# Substitutions in a nanobody modelled against a DUF4864 protein

The target is a DUF4864 domain-containing protein from Cyanophyceae.

Target sequence: MSNEITNTDKEAIRRIIIAQIEAFKADDGIQAFLYAAPTIRQQFKSVGNFMRMVRGSYQAVYRPRSVLFGELNEMQGMPAQTVYLMAQTGEIVKAVYLMQQQPSKDWRIAGCFLMPMEEI

Starting nanobody, numbered sequentially along the chain: QVQLQESGGGLVQPGSSLRLSCAASGFDFNNYLMAWVRQAPGKGPEWVSSIIVSSGLAWYATSVKGRFSISRDNPSKTLYLQMNSLRPEDSAVYYCARGPLWFSPTETDYRGQGTQVTVSS

In silico complex, binder last:
């Protein structure tokens, strides 16, 4: 049996990402944190820690001027959704959201990479 | 405590292949990104490749794409780097590294002691 991502799944993934961005715009840290997968919630331990990380390292996600969805990589177990975000500076940031489906069939954000242009 | 132990380095001729291994312990392997980082004498660290352990999604530096292949074995908590068509400029100490699923896929928080790869005639 193939576990392919359906169009309904793709739409749900987009909705979760948009909903989290809207929660950031409203400074609703409780709701923004609930869109993260349980393992991420365990890593940050509190809404306060999570929001500090987002404000400090994810400014383009916290306050995007625009949001454009790119391709969805349908790797088994953790689809990766590319999102292009315009930062308040006007810079375009490429984010890759790692998505995890819960037992409830809801989607949650299990990770998010900001893709660098530089070597490590 | 996090431990990463690299092996498989050596001295080889240009065009040769090598397979590096990294044994990981002290953390939940499946919840992380794993990476290879290399450092040549007199240069800063250079990110080579990363893989998401749970899904197998991987990224490569432009300089190695098409020649190197990253993989892992979840049950044995082992990371691999298959290096084909090796060139003298691939000579470096290769470090196994761990990273979170946040920030950049090139960002790492722990690395091992490294294994030397030398490619020369």
């Amino acid at each position: 049996m193939s576990n392919e991502i359906t169009n309904t799944d793709k739409e749900a993934i987009r909705r979760i990402i948009i909903a989290q961005i809207e929660a950031f715009k409203a400074d609703d840290g409780i709701q923004a944190f609930l869109y993260a997968a349980p393992t991420i919630r365990q890593q940050f331990k509190s809404v306060g820690n999570f929001m500090r990380m987002v404000r400090g390292s994810y400014q383009a996600v916290y306050r995007p001027r625009s949001v454009l969805f790119g391709e969805l990589n349908e790797m088994q177990g953790m689809p990766a959704q590319t999102v292009y975000l315009m930062a308040q500076t006007g810079e375009i940031v490429k984010a890759v959201y790692l998505m995890q489906q819960q037992p409830s069939k809801d989607w949650r954000i299990a990770g998010c990479f900001l893709m660098p242009m530089e070597e490590i | 405590q996090v431990q990463l132990q690299e092996s498989g380095g050596g001295l080889v001729q240009p065009g040769s292949s090598l397979r590096l291994s990294c044994a990981a312990s002290g953390f939940d392997f499946n919840n992380y990104l794993m990476a290879w980082v290399r450092q040549a004498p007199g240069k800063g660290p250079e990110w080579v490749s990363s893989i998401i352990v749970s899904s197998g999604l991987a990224w490569y530096a432009t300089s190695v794409k098409g020649r190197f292949s990253i993989s892992r074995d979840n049950p044995s908590k082992t990371l691999y780097l298959q290096m084909n068509s090796l060139r003298p400029e691939d000579s470096a100490v290769y470090y196994c590294a761990r990273g979170p699923l946040w920030f950049s896929p090139t960002e790492t928080d722990y690395r091992g002691q490294g294994t030397q790869v030398t490619v020369s005639s």

All structures and outcomes here are computed, so the rankings reflect predictions and not measured affinities.

## 1. Leu33→Val/Phe103→Tyr

Leu33→Val/Phe103→Tyr is predicted to bind far worse than the starting design. In that design, Leu33 of CDR1 rests on target Phe113, while Phe103 of CDR3 lies against target Met53, Ser57 and Tyr58. The variant cannot be placed reliably on the target. Either the shorter side chain or the added hydroxyl could disturb this packing.

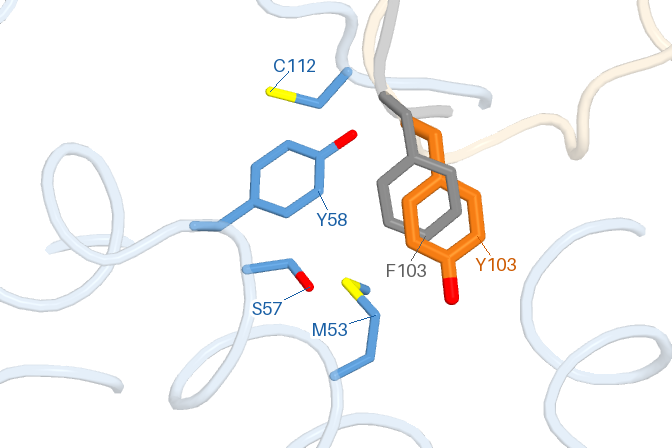
Phe103→Tyr, with the old side chain in gray, the new one in orange and target Met53, Ser57, Tyr58 and Cys112 in blue. Throughout, dashed lines are the polar contacts of just the one model drawn; the discussion ignores those that don't recur across predictions.

## 2. Gly56→Ile/Pro105→Thr

Gly56→Ile/Pro105→Thr gives a large predicted loss against the start. Gly56 of CDR2 has no consistent target contact, whereas Pro105 of CDR3 covers target Phe113 and Met115. No dependable binding mode emerges after the change. Threonine may be too polar for that patch, or isoleucine may strain CDR2.

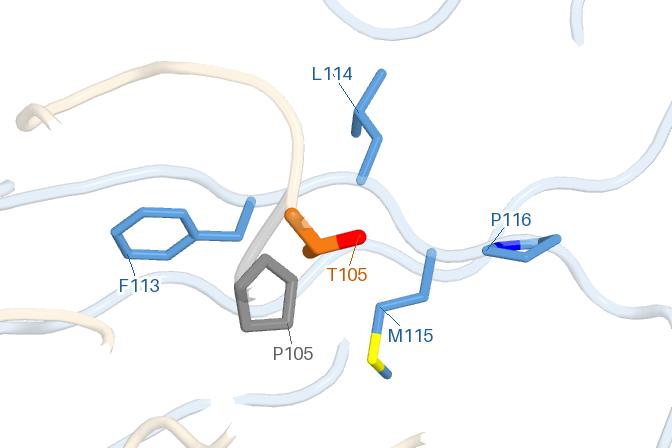
Pro105→Thr beside target Phe113, Leu114, Met115 and Pro116.

## 3. Gly56→Asp

Gly56→Asp ranks far lower than the start. The binder's placement becomes uncertain, and since the glycine has no stable contact to lose, the contacts do not explain why. The loop may depend on backbone angles that glycine adopts easily, or tolerate a charge poorly here.

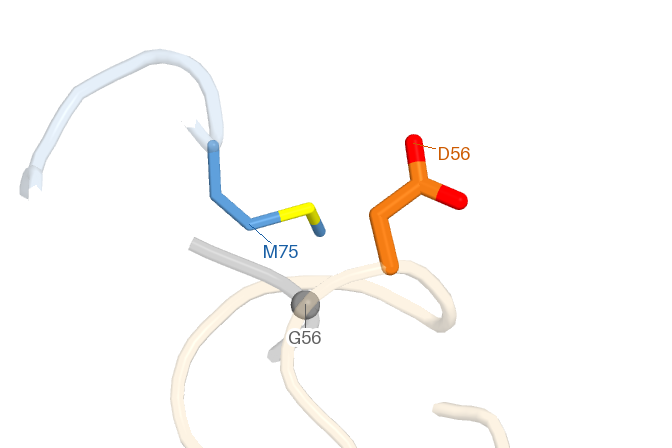
Gly56→Asp near target Met75, with the variant superimposed on the earlier pose.

## 4. Trp102→Phe

Trp102→Phe is predicted to strengthen binding, and this design becomes the running best. In CDR3, phenylalanine keeps the tryptophan's contacts with target Ile40, Phe44, Met53, Tyr58 and Gly111, giving up only Cys112. The smaller ring, which lacks the polar indole NH, plausibly fits this largely hydrophobic pocket more comfortably.

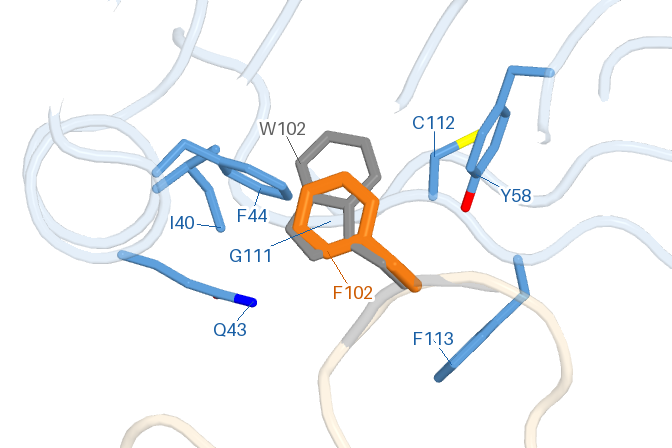
Trp102→Phe among target Ile40, Gln43, Phe44, Tyr58, Gly111, Cys112 and Phe113.

## 5. Pro105→Ile

The predicted effect of Pro105→Ile is about neutral, and it is not carried forward. Isoleucine covers target Phe113 and Met115 as proline does. Nearby, binder Leu101 gains contact with target Phe113 while binder Trp59 loses it. A nonpolar side chain appears sufficient here, without the proline ring.

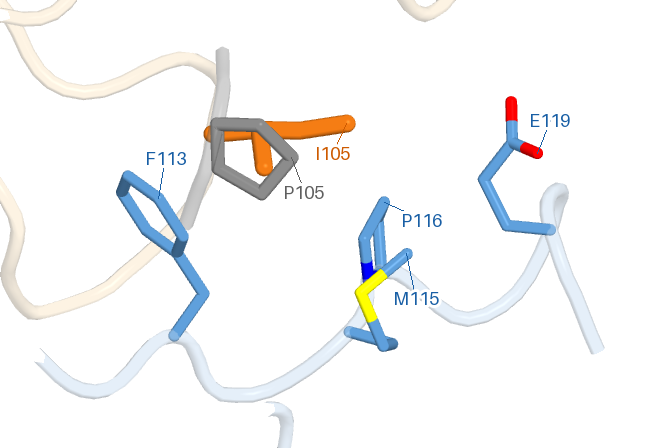
Pro105→Ile with target Phe113, Met115, Pro116 and Glu119.

## 6. Leu101→Val

Leu101→Val is predicted to weaken binding greatly. Leu101 of CDR3 touches target Leu98 and forms a main-chain hydrogen bond with target Cys112, but the variant has no well-defined pose. Valine is shorter and branches next to the backbone, so it may fail to fill the space that leucine occupies.

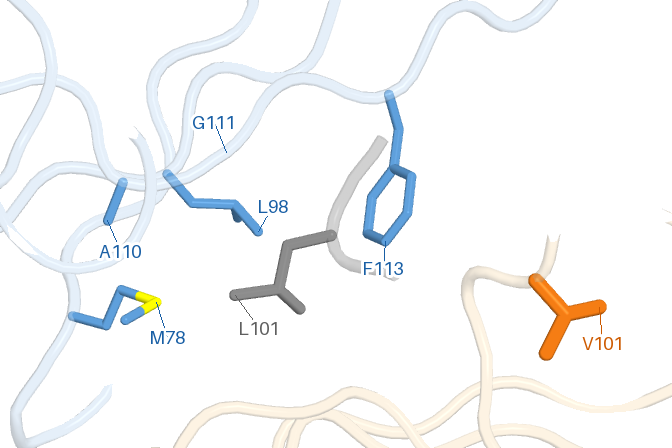
Leu101→Val, superimposed on the earlier pose, with target Met78, Leu98, Ala110, Gly111 and Phe113.

## 7. Phe103→Asp

A large predicted loss follows Phe103→Asp. In the running best, the ring meets target Met53, Ser57 and Tyr58, and the residue's backbone hydrogen-bonds to target Tyr58, Cys112 and Leu114. Aspartate yields no trustworthy complex, perhaps because a carboxylate is costly to bury against this uncharged surface.

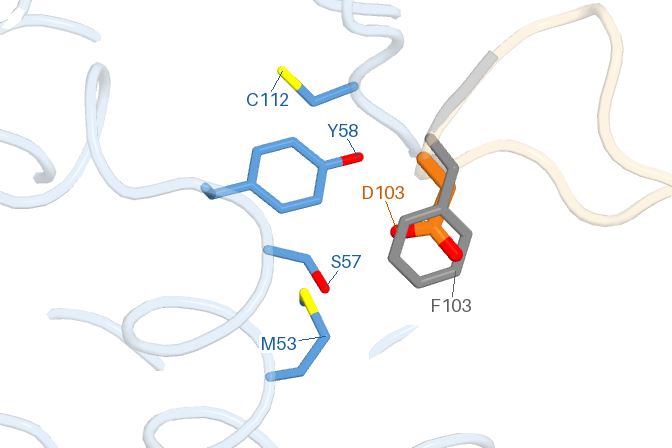
Phe103→Asp beside target Met53, Ser57, Tyr58 and Cys112.

## 8. Phe103→Gly/Pro105→Val

Phe103→Gly/Pro105→Val ranks far higher and becomes the running best. Gly103 gives up the ring's packing and the hydrogen bond to target Tyr58 but keeps the main-chain bonds to target Cys112 and Leu114. Val105 still covers target Phe113 and Met115 and adds a main-chain bond to Leu114. Unlike proline, valine has a backbone NH to donate.

The binder also shifts: its Trp47, Ser55 and Leu57 now reach target Met115, Leu98 and Val96, respectively. Binder Ile52 and Leu101 leave target Leu98, and binder Phe102 leaves target Ile40. Removing the ring may let CDR3 pair more closely with the target strand, although neither substitution is tested alone.

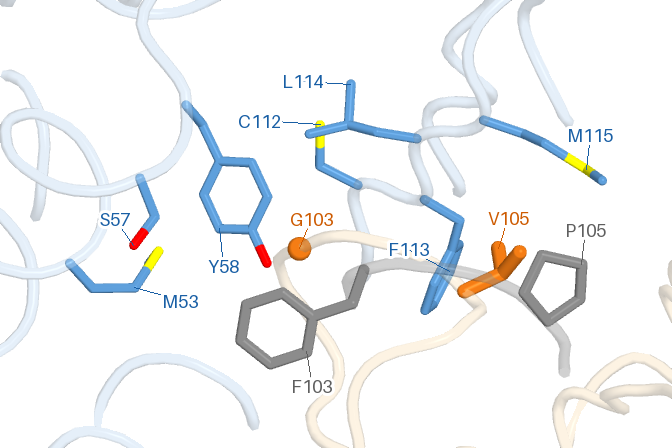
Phe103→Gly/Pro105→Val with target Met53, Ser57, Tyr58 and Cys112 through Met115.

## 9. Ile52→Leu/Leu101→Ile

The predicted effect of Ile52→Leu/Leu101→Ile is strongly negative. Leu52 in CDR2 keeps target Phe113 and adds Leu98. Ile101 retains packing with target Ile40 and Gln43 and the bond to Cys112, but loses Phe113 and the backbone hydrogen bond to Gln43. Binder Trp59 also leaves target Phe113. Poorer enclosure of that ring may outweigh new contacts with target Pro116 and Tyr58, though either substitution could be responsible.

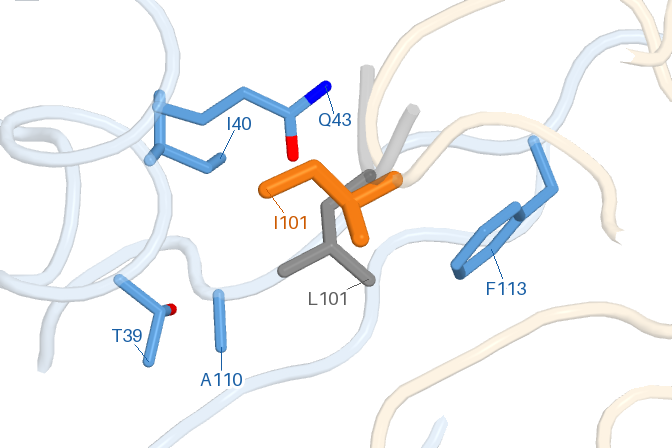
Leu101→Ile among target Thr39, Ile40, Gln43, Ala110 and Phe113.

## 10. Gly56→Leu

Gly56→Leu is predicted to bind worse than the running best. Glycine only grazes target Met75 and Gln76, whereas leucine settles against Met75, as do binder Val53 and Ser54. In exchange, binder Trp47, Ser55 and Leu57 lose target Met115, Leu98 and Met75, respectively. The new packing seems to displace a better arrangement.

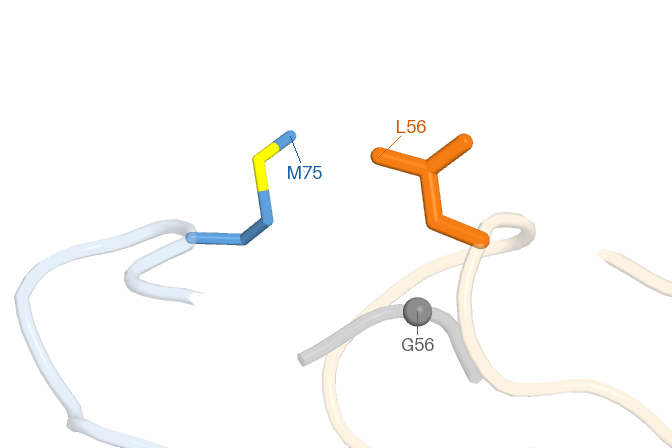
Gly56→Leu beside target Met75, with the earlier binder superimposed on the new pose.

## 11. Leu57→Phe/Leu101→Ile

Leu57→Phe/Leu101→Ile ranks lower than the running best. In CDR2, Phe57 keeps target Val96 but trades Met75 for Asn73 and Ala80. Ile101 again loses target Phe113 and the hydrogen bond to target Gln43. The repeated pattern suggests that leucine's shape suits position 101 better, although the effect of Phe57 cannot be separated.

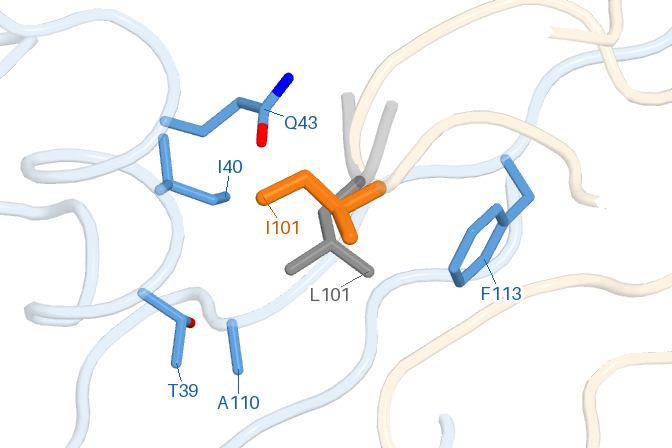
Leu101→Ile with target Thr39, Ile40, Gln43, Ala110 and Phe113.

## 12. Ser55→Ile/Gly103→Tyr

Ser55→Ile/Gly103→Tyr is predicted to weaken binding sharply. Beforehand, Ser55 of CDR2 touches target Leu98, and binder Gly103 pairs with the backbone of target Cys112 and Leu114. Afterward, the binder's position is unresolved. A tyrosine ring may obstruct that pairing, and the bulkier Ile55 may also contribute.

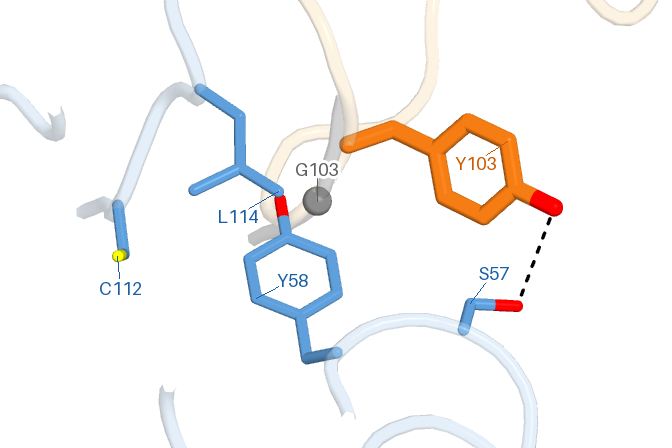
Gly103→Tyr beside target Ser57, Tyr58, Cys112 and Leu114.

## 13. Trp59→Val/Gly103→Phe

Trp59→Val/Gly103→Phe produces a large predicted loss. Trp59 of CDR2 spans target Val96, Phe113 and Met115, a surface that valine is unlikely to cover, and the variant finds no reliable pose. Phenylalanine at binder position 103 is accommodated in earlier designs but may not suit the shifted arrangement. The loss cannot be assigned to either substitution alone.

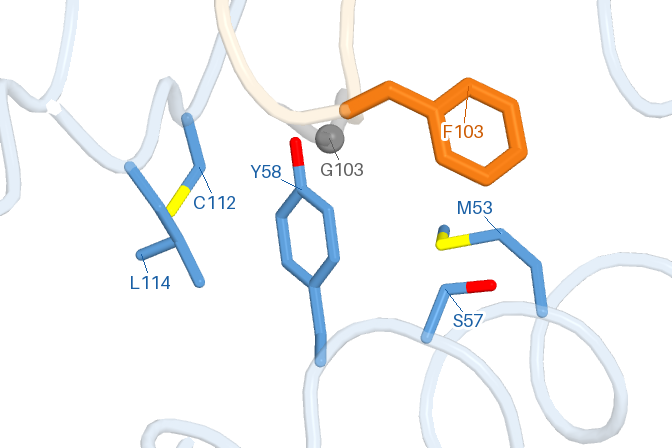
Gly103→Phe with target Met53, Ser57, Tyr58, Cys112 and Leu114.

## 14. Ser54→Val/Ser104→Pro

For Ser54→Val/Ser104→Pro, the predicted effect is negative. In CDR2, valine turns a glancing contact with target Met78 into packing. In CDR3, Pro104 stays against target Tyr58 but loses the backbone hydrogen bond to it, possibly because proline lacks an NH and restricts the loop. That loss, or binder Leu57 leaving target Val96, may outweigh the contacts gained.

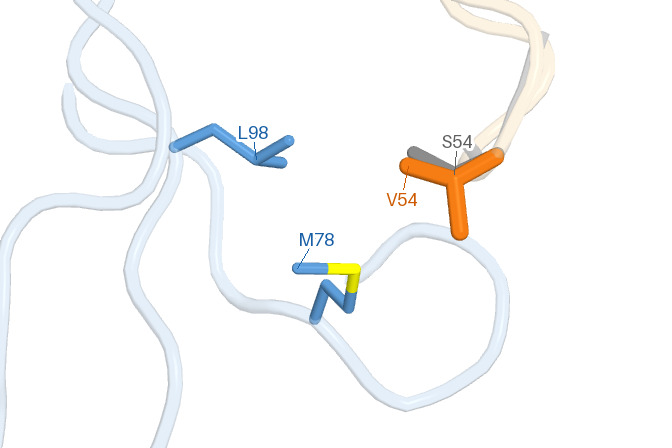
Ser54→Val near target Met78 and Leu98.

## 15. Val105→Lys

Val105→Lys is predicted to bind far worse. Valine lies over target Phe113 and Met115 while its backbone bonds to target Leu114, and with lysine no convincing complex forms. Proline, isoleucine and valine are all accommodated here, which suggests that this nonpolar patch disfavors a long, charged side chain.

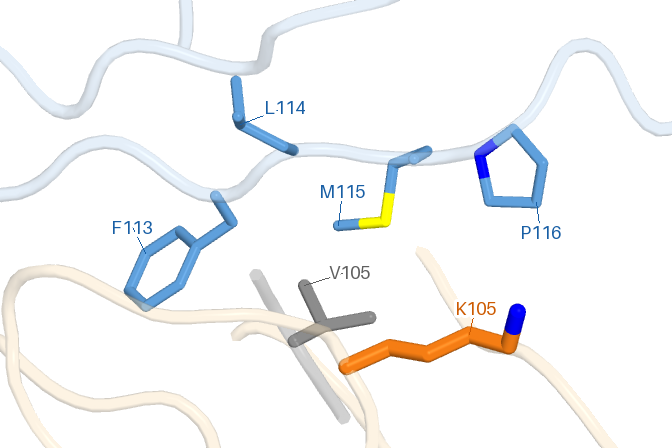
Val105→Lys beside target Phe113, Leu114, Met115 and Pro116.

## 16. Tyr32→Thr/Phe102→Gln

Tyr32→Thr/Phe102→Gln ranks far lower. In the running best, Tyr32 of CDR1 leans on target Gln43, and binder Phe102 sits among target Phe44, Phe50, Met53, Val54, Val61 and Cys112. The variant adopts a different pose, with Thr32 lacking a stable partner and Gln102 against target Ile18. A polar amide probably replaces the ring poorly in that pocket, though the CDR1 change may matter too.

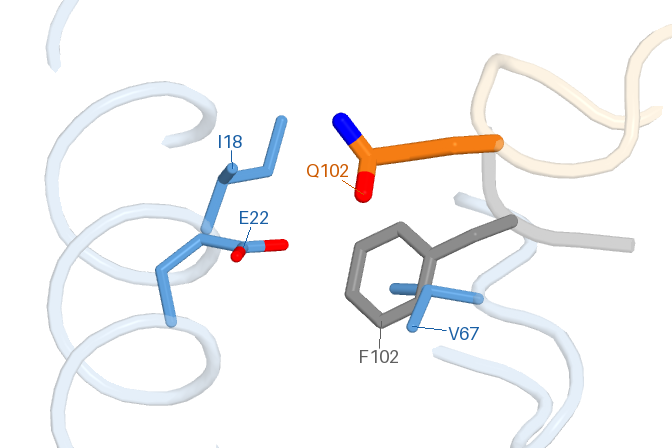
Phe102→Gln with target Ile18, Glu22 and Val67, the earlier binder being superimposed on the new pose.

## 17. Ile52→Val/Thr106→Met

Ile52→Val/Thr106→Met brings a predicted gain and becomes the running best. The smaller Val52 preserves the contact with target Phe113. In CDR3, Met106 just brushes target Pro116, whereas threonine has no consistent partner. These small differences do not explain the gain or show which substitution supplies it.

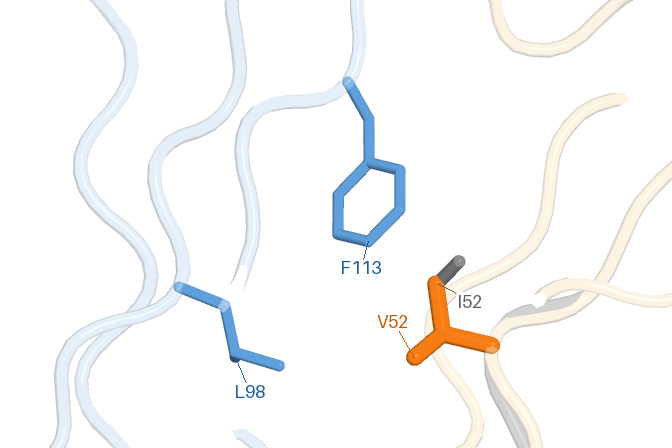
Ile52→Val beside target Leu98 and Phe113.

## 18. Gly103→Trp

Gly103→Trp is predicted to weaken binding greatly and is not retained. Glycine pairs through its main chain with target Cys112 and Leu114, while the tryptophan variant has no dependable placement. This single substitution supports the inference that the shifted pose leaves little room for a ring at position 103.

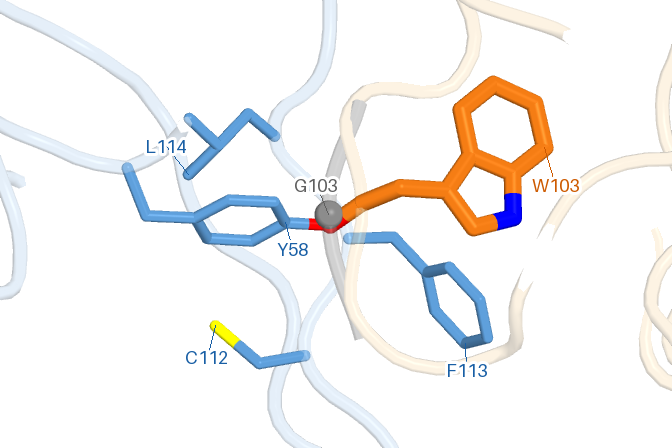
Gly103→Trp among target Tyr58, Cys112, Phe113 and Leu114.

## Final design

Design 17 is the best overall, ranking far higher than the start with a confidently predicted interface. It carries Ile52→Val/Trp102→Phe/Phe103→Gly/Pro105→Val/Thr106→Met.

Final sequence: QVQLQESGGGLVQPGSSLRLSCAASGFDFNNYLMAWVRQAPGKGPEWVSSIVVSSGLAWYATSVKGRFSISRDNPSKTLYLQMNSLRPEDSAVYYCARGPLFGSVMETDYRGQGTQVTVSS

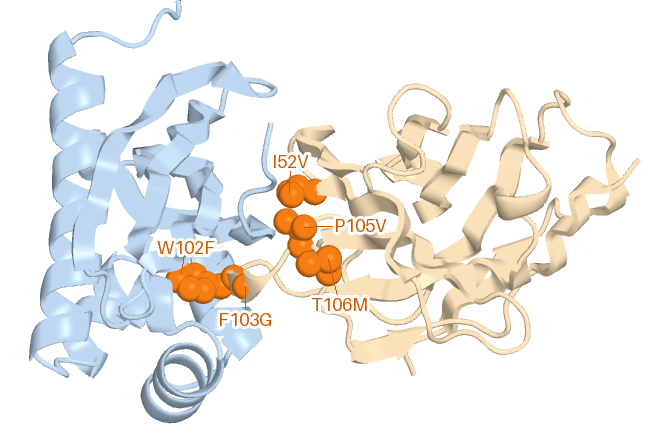
The whole final complex, with the target in pale blue, the binder in pale orange and side chains that differ from the start as orange spheres.

## What the predictions favor

The predictions favor a CDR3 whose backbone pairs with the target strand at Cys112 and Leu114, flanked by well-fitted nonpolar side chains. On the binder, this means leucine at 101 against target Ile40, Gln43 and Phe113, and phenylalanine at 102 in the hydrophobic pocket around target Phe44 and Met53. Glycine at 103 with valine at 105 is the preferred combination, and the intervening Ser104 offers a backbone hydrogen bond to target Tyr58.

Around this core, binder Leu33, Val52 and Trp59 enclose target Phe113, framework Trp47 meets target Met115, and binder Leu57 covers target Met75 and Val96. Glycine remains preferred at binder position 56.

Single substitutions argue against charge at binder positions 56, 103 and 105, leucine at 56, valine at 101, and tryptophan in place of Gly103. Paired substitutions cast less certain doubt on isoleucine at 101, glutamine at 102, proline at 104 and valine at 59. Extra packing is not favored when it comes at the expense of backbone hydrogen bonds or the existing hydrophobic fit.